Engineer: The target is a DUF837 domain-containing protein from Methylobacteriaceae: MPFAVSPFSTSPPIVERVKAYRSFLFDRWVEAKRHAQVSEDPADHRAAVDAYTAFMRAHLSSEERTRLDLEDEIACLTVENGRLQARLHTPEEHHG

The starting minibinder is: MYDELIRILDSMMRIYRRAFERVVEELREAGREEAVRILRRDFGGPQRDARALRRALVRAERAA

Structure prediction before any mutation:
């Protein structure tokens, strides 16, 4: 009797699994966007944005994902620094 | 501050545009032609939002 191969040992190669995952994320984004177009709930819009982000990130290299994460952090810090500088620049009272 | 945010936005938009082209290529390779049509139609929304943000940043920079 030939030795039975488990379903997991016949799984697609890693490249094929990544492509299947990206296709799944695309389909989820399309569905989320369809819902958001007919929904009045802001949470559905946020879900569509999140699905888009996940889909696009799955197509980025590790370097690209790291760059986007770093640029997002720099943007946040740039805004906060601007807010702090504005407070330091405009004291209500100073007399020297 | 605004010029740095504009540069960051442009860098992020460039990365997403390149990823978009790879996505289209991958979907065509998989035979998903309806998905390609949907993607091309709907990709314009995020691009319009990013361009609007860029214009707002430019206006804020000029006002500063």
């Amino acid at each position: 009797m030939p030795f039975a191969v488990s379903p997991f040992s016949t799984s697609p190669p890693i490249v094929e699994r990544v492509k299947a995952y990206r296709s799944f994320l695309f389909d989820r984004w399309v569905e989320a966007k369809r819902h958001a177009q007919v929904s009045e709930d802001p949470a559905d819009h946020r879900a569509a944005v999140d699905a888009y982000t996940a889909f696009m990130r799955a197509h980025l290299s590790s370097e690209e994902r790291t760059r986007l994460d770093l640029e997002d952090e720099i943007a946040c810090l740039t805004v906060e620094n601007g807010r702090l500088q504005a407070r330091l620049h405009t004291p209500e009272e100073h007399h020297g | 501050m605004y010029d740095e945010l504009i540069r960051i936005l442009d860098s992020m938009m460039r990365i997403y545009r390149r990823a978009f082209e790879r996505v289209v290529e991958e979907l065509r390779e998989a035979g998903r032609e309806e998905a390609v049509r949907i993607l091309r139609r709907d990709f314009g929304g995020p691009q319009r939002d990013a361009r609007a943000l860029r214009r707002a940043l430019v206006r804020a920079e000029r006002a500063a």

Analyst: Every structure and binding effect here is computed, not measured.

Engineer: What happens with binder isoleucine 15 to tryptophan and glutamate 26 to aspartate?

Analyst: Ile15 rests against target Glu64, Arg67 and Leu68, while Glu26 forms a salt bridge with target Arg22 and a hydrogen bond with His59. The pair is predicted to weaken binding. No reliable binding geometry emerges, so the cause is unclear.

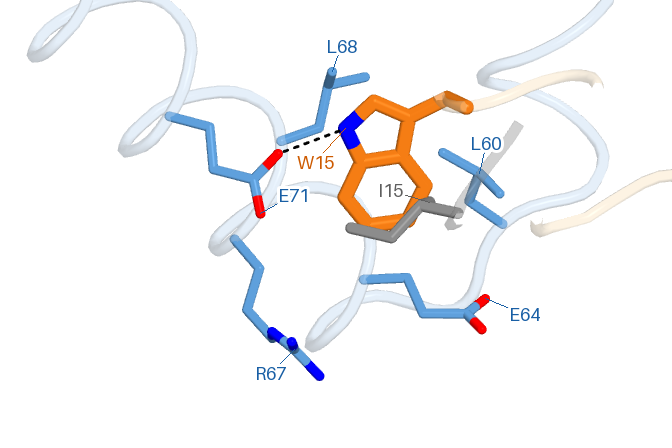
Isoleucine 15 to tryptophan, with the old side chain gray, the new one orange, and target residues including Glu64, Arg67 and Leu68 blue. Each close-up shows one of several predicted models, with close polar atoms joined by dashes; only those that persist from model to model count as bonds in the text.

Engineer: And isoleucine 15 to tryptophan with tyrosine 16 to valine?

Analyst: Tyr16 lies beside Ile15, touching target Met56 and Leu68. Predicted affinity is much lower, again without a dependable structure. Both variants share the bulky tryptophan, but neither isolates it.

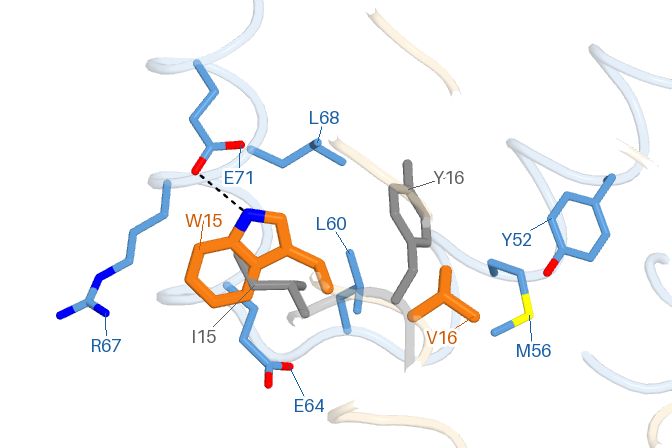
Isoleucine 15 to tryptophan and tyrosine 16 to valine, near target Met56, Arg67 and Leu68.

Engineer: What about isoleucine 8 to alanine with aspartate 42 to tyrosine?

Analyst: Ile8, in the binder's first helix, meets target Glu71, Ile74 and Ala75; Asp42, in the second, meets target Trp29. This is predicted to destabilize the complex greatly. The binder cannot be placed reliably, so lost hydrophobic packing is only a guess.

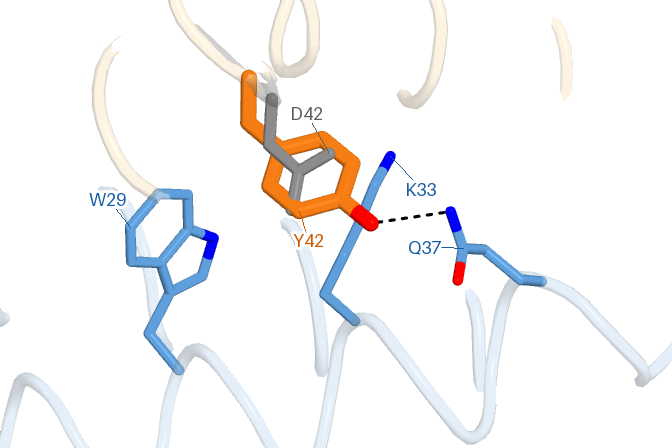
Aspartate 42 to tyrosine, near target Trp29, Lys33 and Gln37.

Engineer: Aspartate 42 to glutamate and phenylalanine 43 to isoleucine?

Analyst: Asp42 leans on target Trp29, and Phe43 only grazes target Tyr52. Predicted affinity is higher, making this the working design. Glu42 keeps the Trp29 contact and Ile43 settles against Tyr52. Either longer reach or closer packing could be responsible.

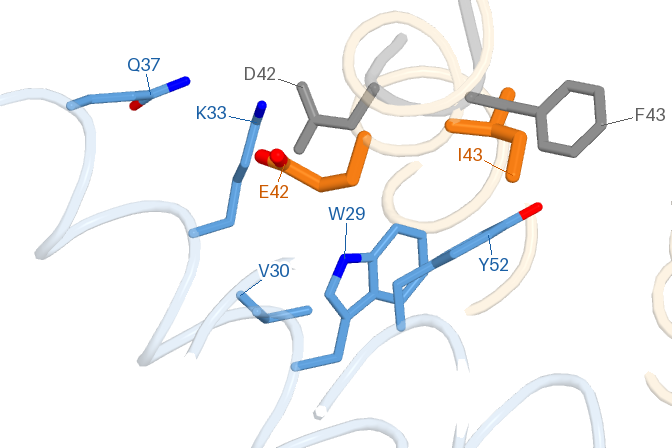
Aspartate 42 to glutamate and phenylalanine 43 to isoleucine, near target Trp29, Lys33 and Tyr52.

Engineer: From there, valine 23 to alanine and proline 46 to glutamine?

Analyst: Val23 contacts target Phe55 and His59, and Pro46 contacts target Tyr52. The variant is predicted to strengthen binding greatly, and both mutations carry forward. Ala23 keeps both neighbors and Gln46 hydrogen-bonds to Tyr52, though Ile43 slips off that ring. Binder Ile15 trades target Glu64 for Leu60, binder Arg18 forms a salt bridge with Glu64, and binder Ala19 reaches target Met56. A smaller side chain may let the first helix sit closer, while removing proline may steady the second.

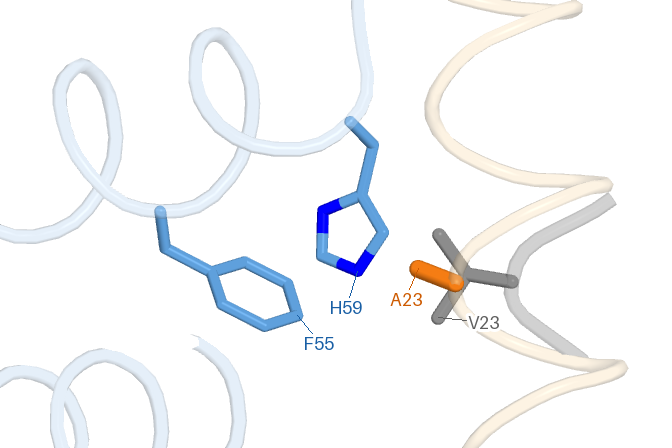
Valine 23 to alanine, near target Phe55 and His59.

Engineer: How about glutamate 4 to tyrosine and isoleucine 8 to lysine?

Analyst: Glu4 touches target Ile74 and Thr78, next to the patch Ile8 covers. Predicted affinity is much lower. Tyr4 keeps only Thr78, Lys8 keeps Ala75 and pairs with target Asp72, and binder Met1 and Leu5 lose packing. The new salt bridge probably cannot repay the disrupted nonpolar contact.

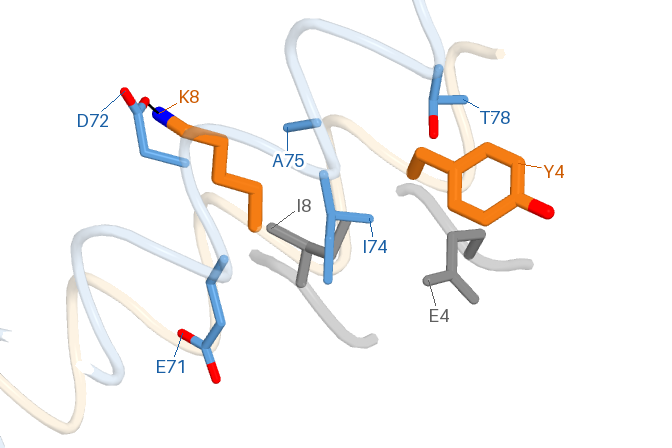
Glutamate 4 to tyrosine and isoleucine 8 to lysine, near target Asp72, Ile74, Ala75 and Thr78.

Engineer: Alanine 23 to glutamine on its own?

Analyst: Ala23 sits against target Phe55 and His59. This mutation is predicted to weaken binding sharply. Glutamine touches the same pair, while binder Ile43 replaces Glu42 against target Tyr52. The contacts explain little, but the site seems to suit a small side chain.

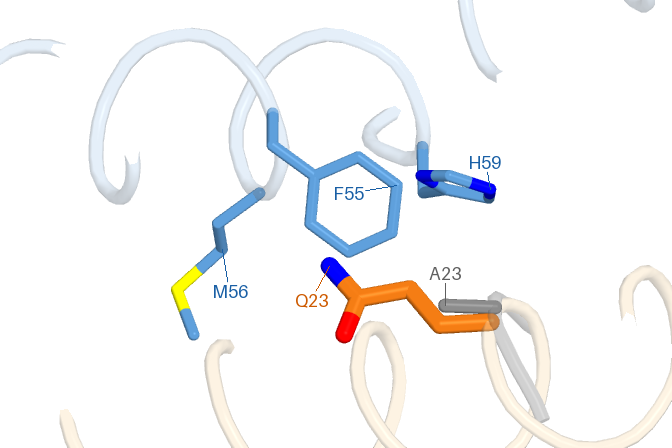
Alanine 23 to glutamine, near target Phe55, Met56 and His59.

Engineer: And glutamate 4 to glutamine?

Analyst: Glu4 lies along target Ile74 and Thr78. Predicted affinity is essentially unchanged, so glutamate stays. Gln4 hydrogen-bonds to Thr78, and the negative charge appears dispensable.

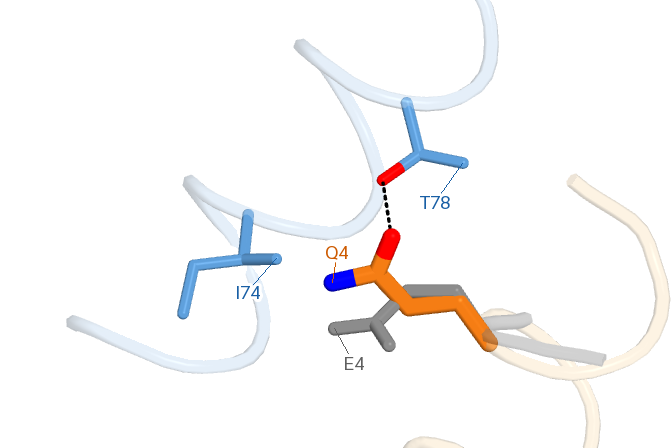
Glutamate 4 to glutamine, near target Ile74 and Thr78.

Engineer: What do alanine 19 to leucine and leucine 39 to isoleucine do?

Analyst: Ala19 meets target Met56 and Leu60; Leu39 meets target Trp29 and Phe55. Together the mutations are predicted to destabilize the complex. Leu19 adds target His59, and Ile39 swaps Trp29 for target Phe26. Binder Ile15, Arg22 and Ala23 each lose a contact, suggesting that leucine displaces its neighbors.

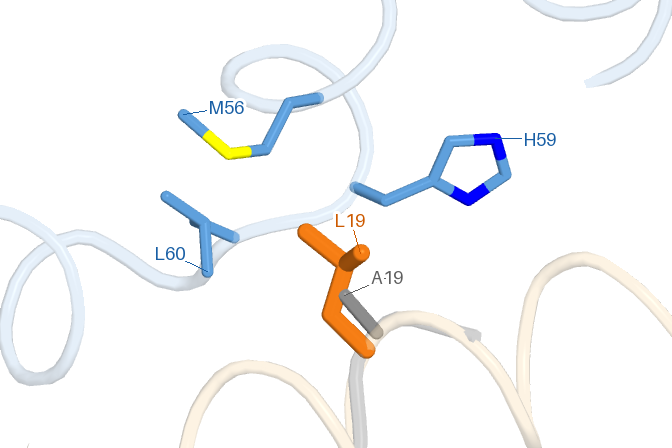
Alanine 19 to leucine, near target Met56, His59 and Leu60.

Engineer: Leucine 5 to phenylalanine with glutamate 26 to lysine?

Analyst: Leu5 covers target Ala75, Thr78 and Val79, while Glu26 touches target Lys19 and pairs with target Arg22. Predicted affinity is far lower. Phe5 keeps the same partners, but Lys26 loses the salt bridge. Repulsion from the positive target residues is plausible, though the larger ring may contribute.

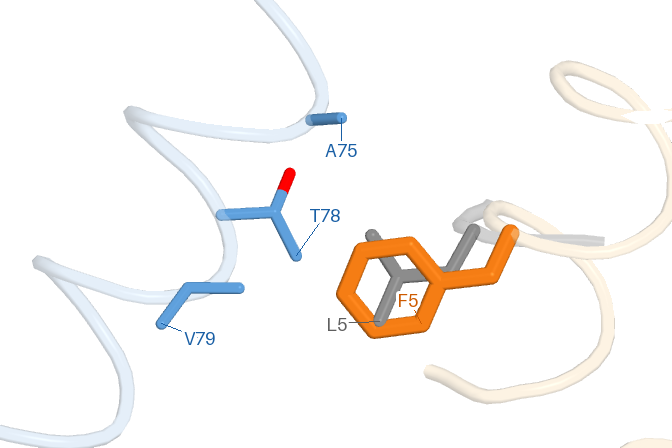
Leucine 5 to phenylalanine, near target Ala75, Thr78 and Val79.

Engineer: What about leucine 5 to arginine and alanine 19 to isoleucine?

Analyst: Leu5 occupies that same patch, and Ala19 faces target Met56 and Leu60. This variant is predicted to destabilize the complex severely. Arg5 merely brushes target Val79, while Ile19 gains target His59 and binder Arg22 loses it. Charge on a largely nonpolar surface and crowding at position 19 may both matter.

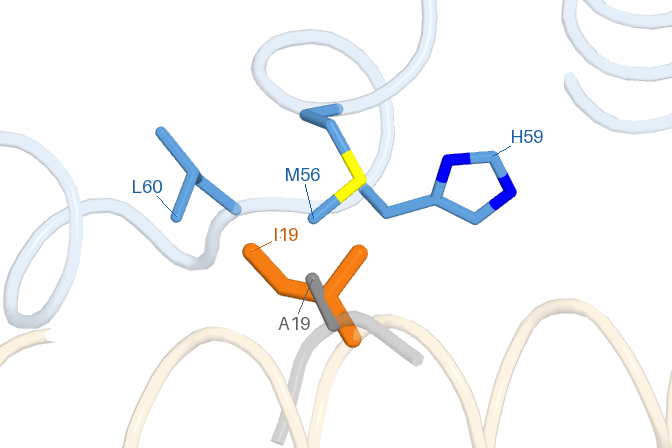
Alanine 19 to isoleucine, near target Met56, His59 and Leu60.

Engineer: Glutamate 4 to threonine?

Analyst: Glu4 spans target Ile74 and Thr78. Predicted binding holds about level, and the working design stands. Thr4 touches only Thr78, so reaching Ile74 from here seems unimportant.

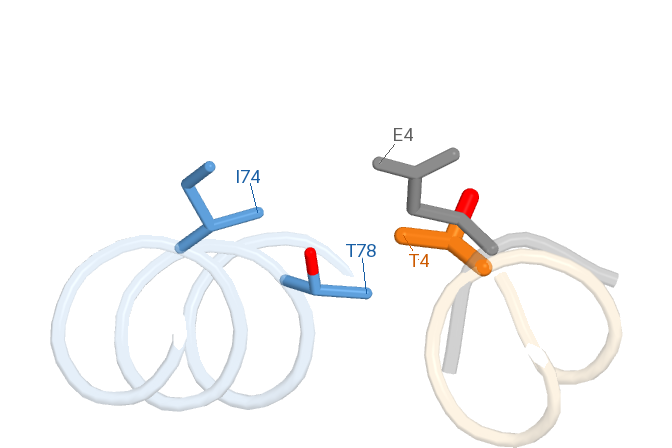
Glutamate 4 to threonine, near target Ile74 and Thr78.

Engineer: And isoleucine 15 to alanine?

Analyst: Ile15 now contacts target Leu60, Arg67 and Leu68. Predicted affinity is about the same, and isoleucine stays. Ala15 retains only Leu68, suggesting that the other contacts add little.

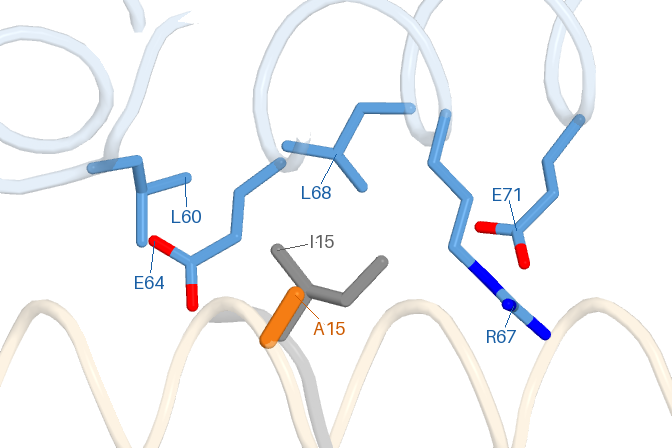
Isoleucine 15 to alanine, near target Leu60, Arg67 and Leu68.

Engineer: Glutamate 26 to glutamine with isoleucine 38 to leucine?

Analyst: Glu26 pairs with target Arg22, and Ile38 rests on target Phe26 and Trp29. No clear change in binding is predicted, so neither is kept. Gln26 hydrogen-bonds to that arginine, perhaps standing in for the salt bridge, and Leu38 holds on to Phe26 alone.

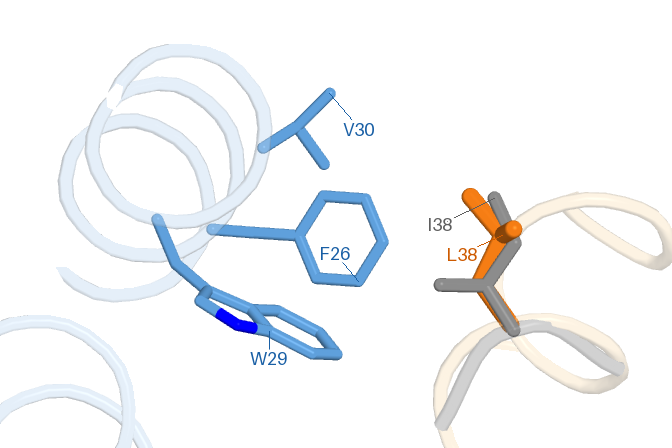
Isoleucine 38 to leucine, near target Phe26, Trp29 and Val30.

Engineer: What does isoleucine 43 to phenylalanine do?

Analyst: Ile43 now only skims target Tyr52 and Met56. Restoring phenylalanine is predicted to strengthen binding, and it joins the working design. The ring packs against Met56, probably filling space isoleucine cannot. This hints that Glu42 drove the earlier shared gain, although the surroundings have since changed.

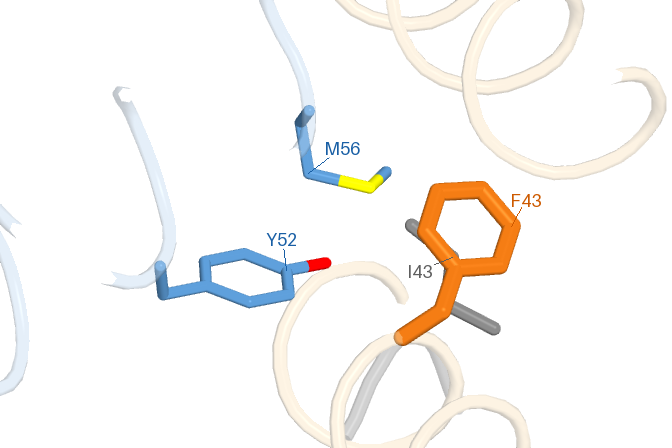
Isoleucine 43 to phenylalanine, near target Tyr52 and Met56.

Engineer: Leucine 39 to arginine?

Analyst: Leu39 nestles against target Trp29 and Phe55. Predicted affinity is lower. Arg39 keeps only Phe55, and binder Phe43 and Gln46 lose packing. This aromatic patch likely prefers a compact, uncharged partner.

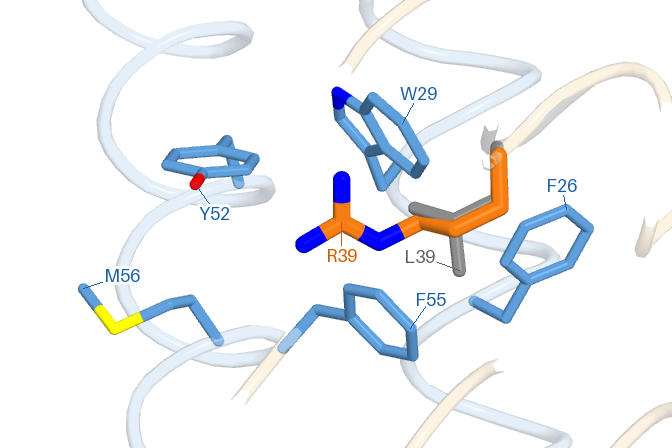
Leucine 39 to arginine, near target Trp29, Tyr52 and Phe55.

Engineer: And arginine 32 to tyrosine with leucine 39 to phenylalanine?

Analyst: Arg32, in the binder's loop, hydrogen-bonds to target Ser23 and forms a salt bridge with Asp27; Leu39 sits on the aromatic patch. The pair is predicted to weaken binding. Phe39 adds target Tyr52 and Met56, but Tyr32 finds no lasting partner, and binder Leu27 and Ile38 leave target Phe26. Those losses may outweigh the added packing.

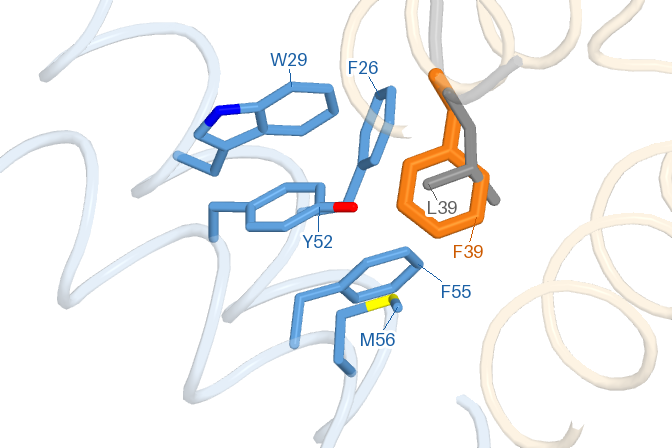
Leucine 39 to phenylalanine, near target Trp29, Tyr52, Phe55 and Met56.

Engineer: Serine 11 to tyrosine and tyrosine 16 to tryptophan?

Analyst: Ser11 hydrogen-bonds to target Glu71, and Tyr16 touches target Met56 and Leu68. Predicted affinity is similar, so neither carries forward. Tyr11 lies against target Arg67 and Glu71, and Trp16 adds target Arg57. The extra surface may just offset the lost hydrogen bond.

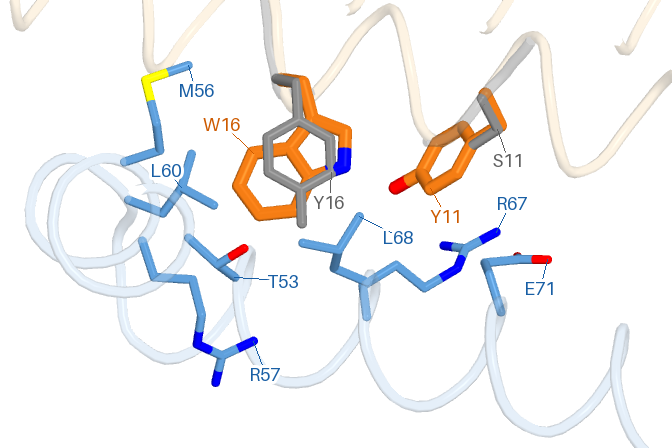
Serine 11 to tyrosine and tyrosine 16 to tryptophan, near target Met56, Arg57, Arg67 and Glu71.

Engineer: Which design comes out best overall?

Analyst: The one combining valine 23 to alanine, aspartate 42 to glutamate and proline 46 to glutamine. Its interface is confidently modelled, and its predicted affinity is much higher than the starting design's: MYDELIRILDSMMRIYRRAFERAVEELREAGREEAVRILRREFGGQQRDARALRRALVRAERAA

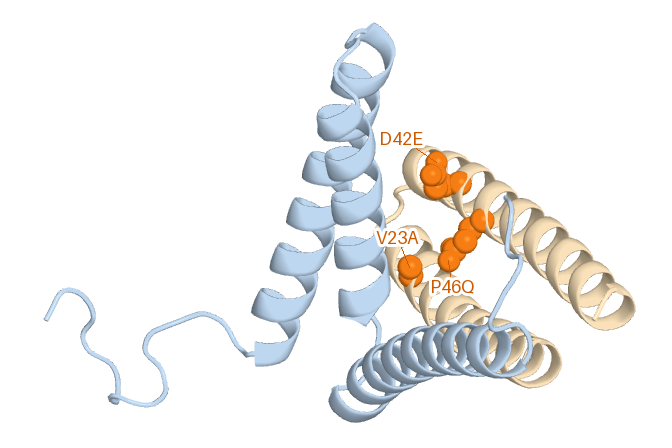
The final complex, with the target pale blue, the binder pale orange, and the changed side chains Ala23, Glu42 and Gln46 as orange spheres.

Engineer: So what does this target want from a binder?

Analyst: The predictions favor a nonpolar stripe along the binder's first helix: Leu5 and Ile8 around target Ala75, then Met12 and Tyr16 on target Leu68. They favor small residues at binder positions 19 and 23, facing the target stretch from Phe55 to Leu60. On the second helix, they favor hydrophobic Leu39 against target Trp29 and Phe55, and aromatic Phe43 against target Met56.

Polar partners complete the modelled interface. Binder Arg18 and Arg22 pair with target Glu64, binder Glu26 with target Arg22, binder Arg32 with target Asp27, and binder Glu42 with target Lys33, while binder Gln46 hydrogen-bonds to target Tyr52.

Binder position 4 tolerates glutamine or threonine, and position 15 tolerates alanine. The predictions argue most directly against glutamine at 23 and arginine at 39. On the evidence of paired mutations only, they also discourage positive charge at 5, 8 or 26, added bulk at 15 or 19, and giving up Arg32.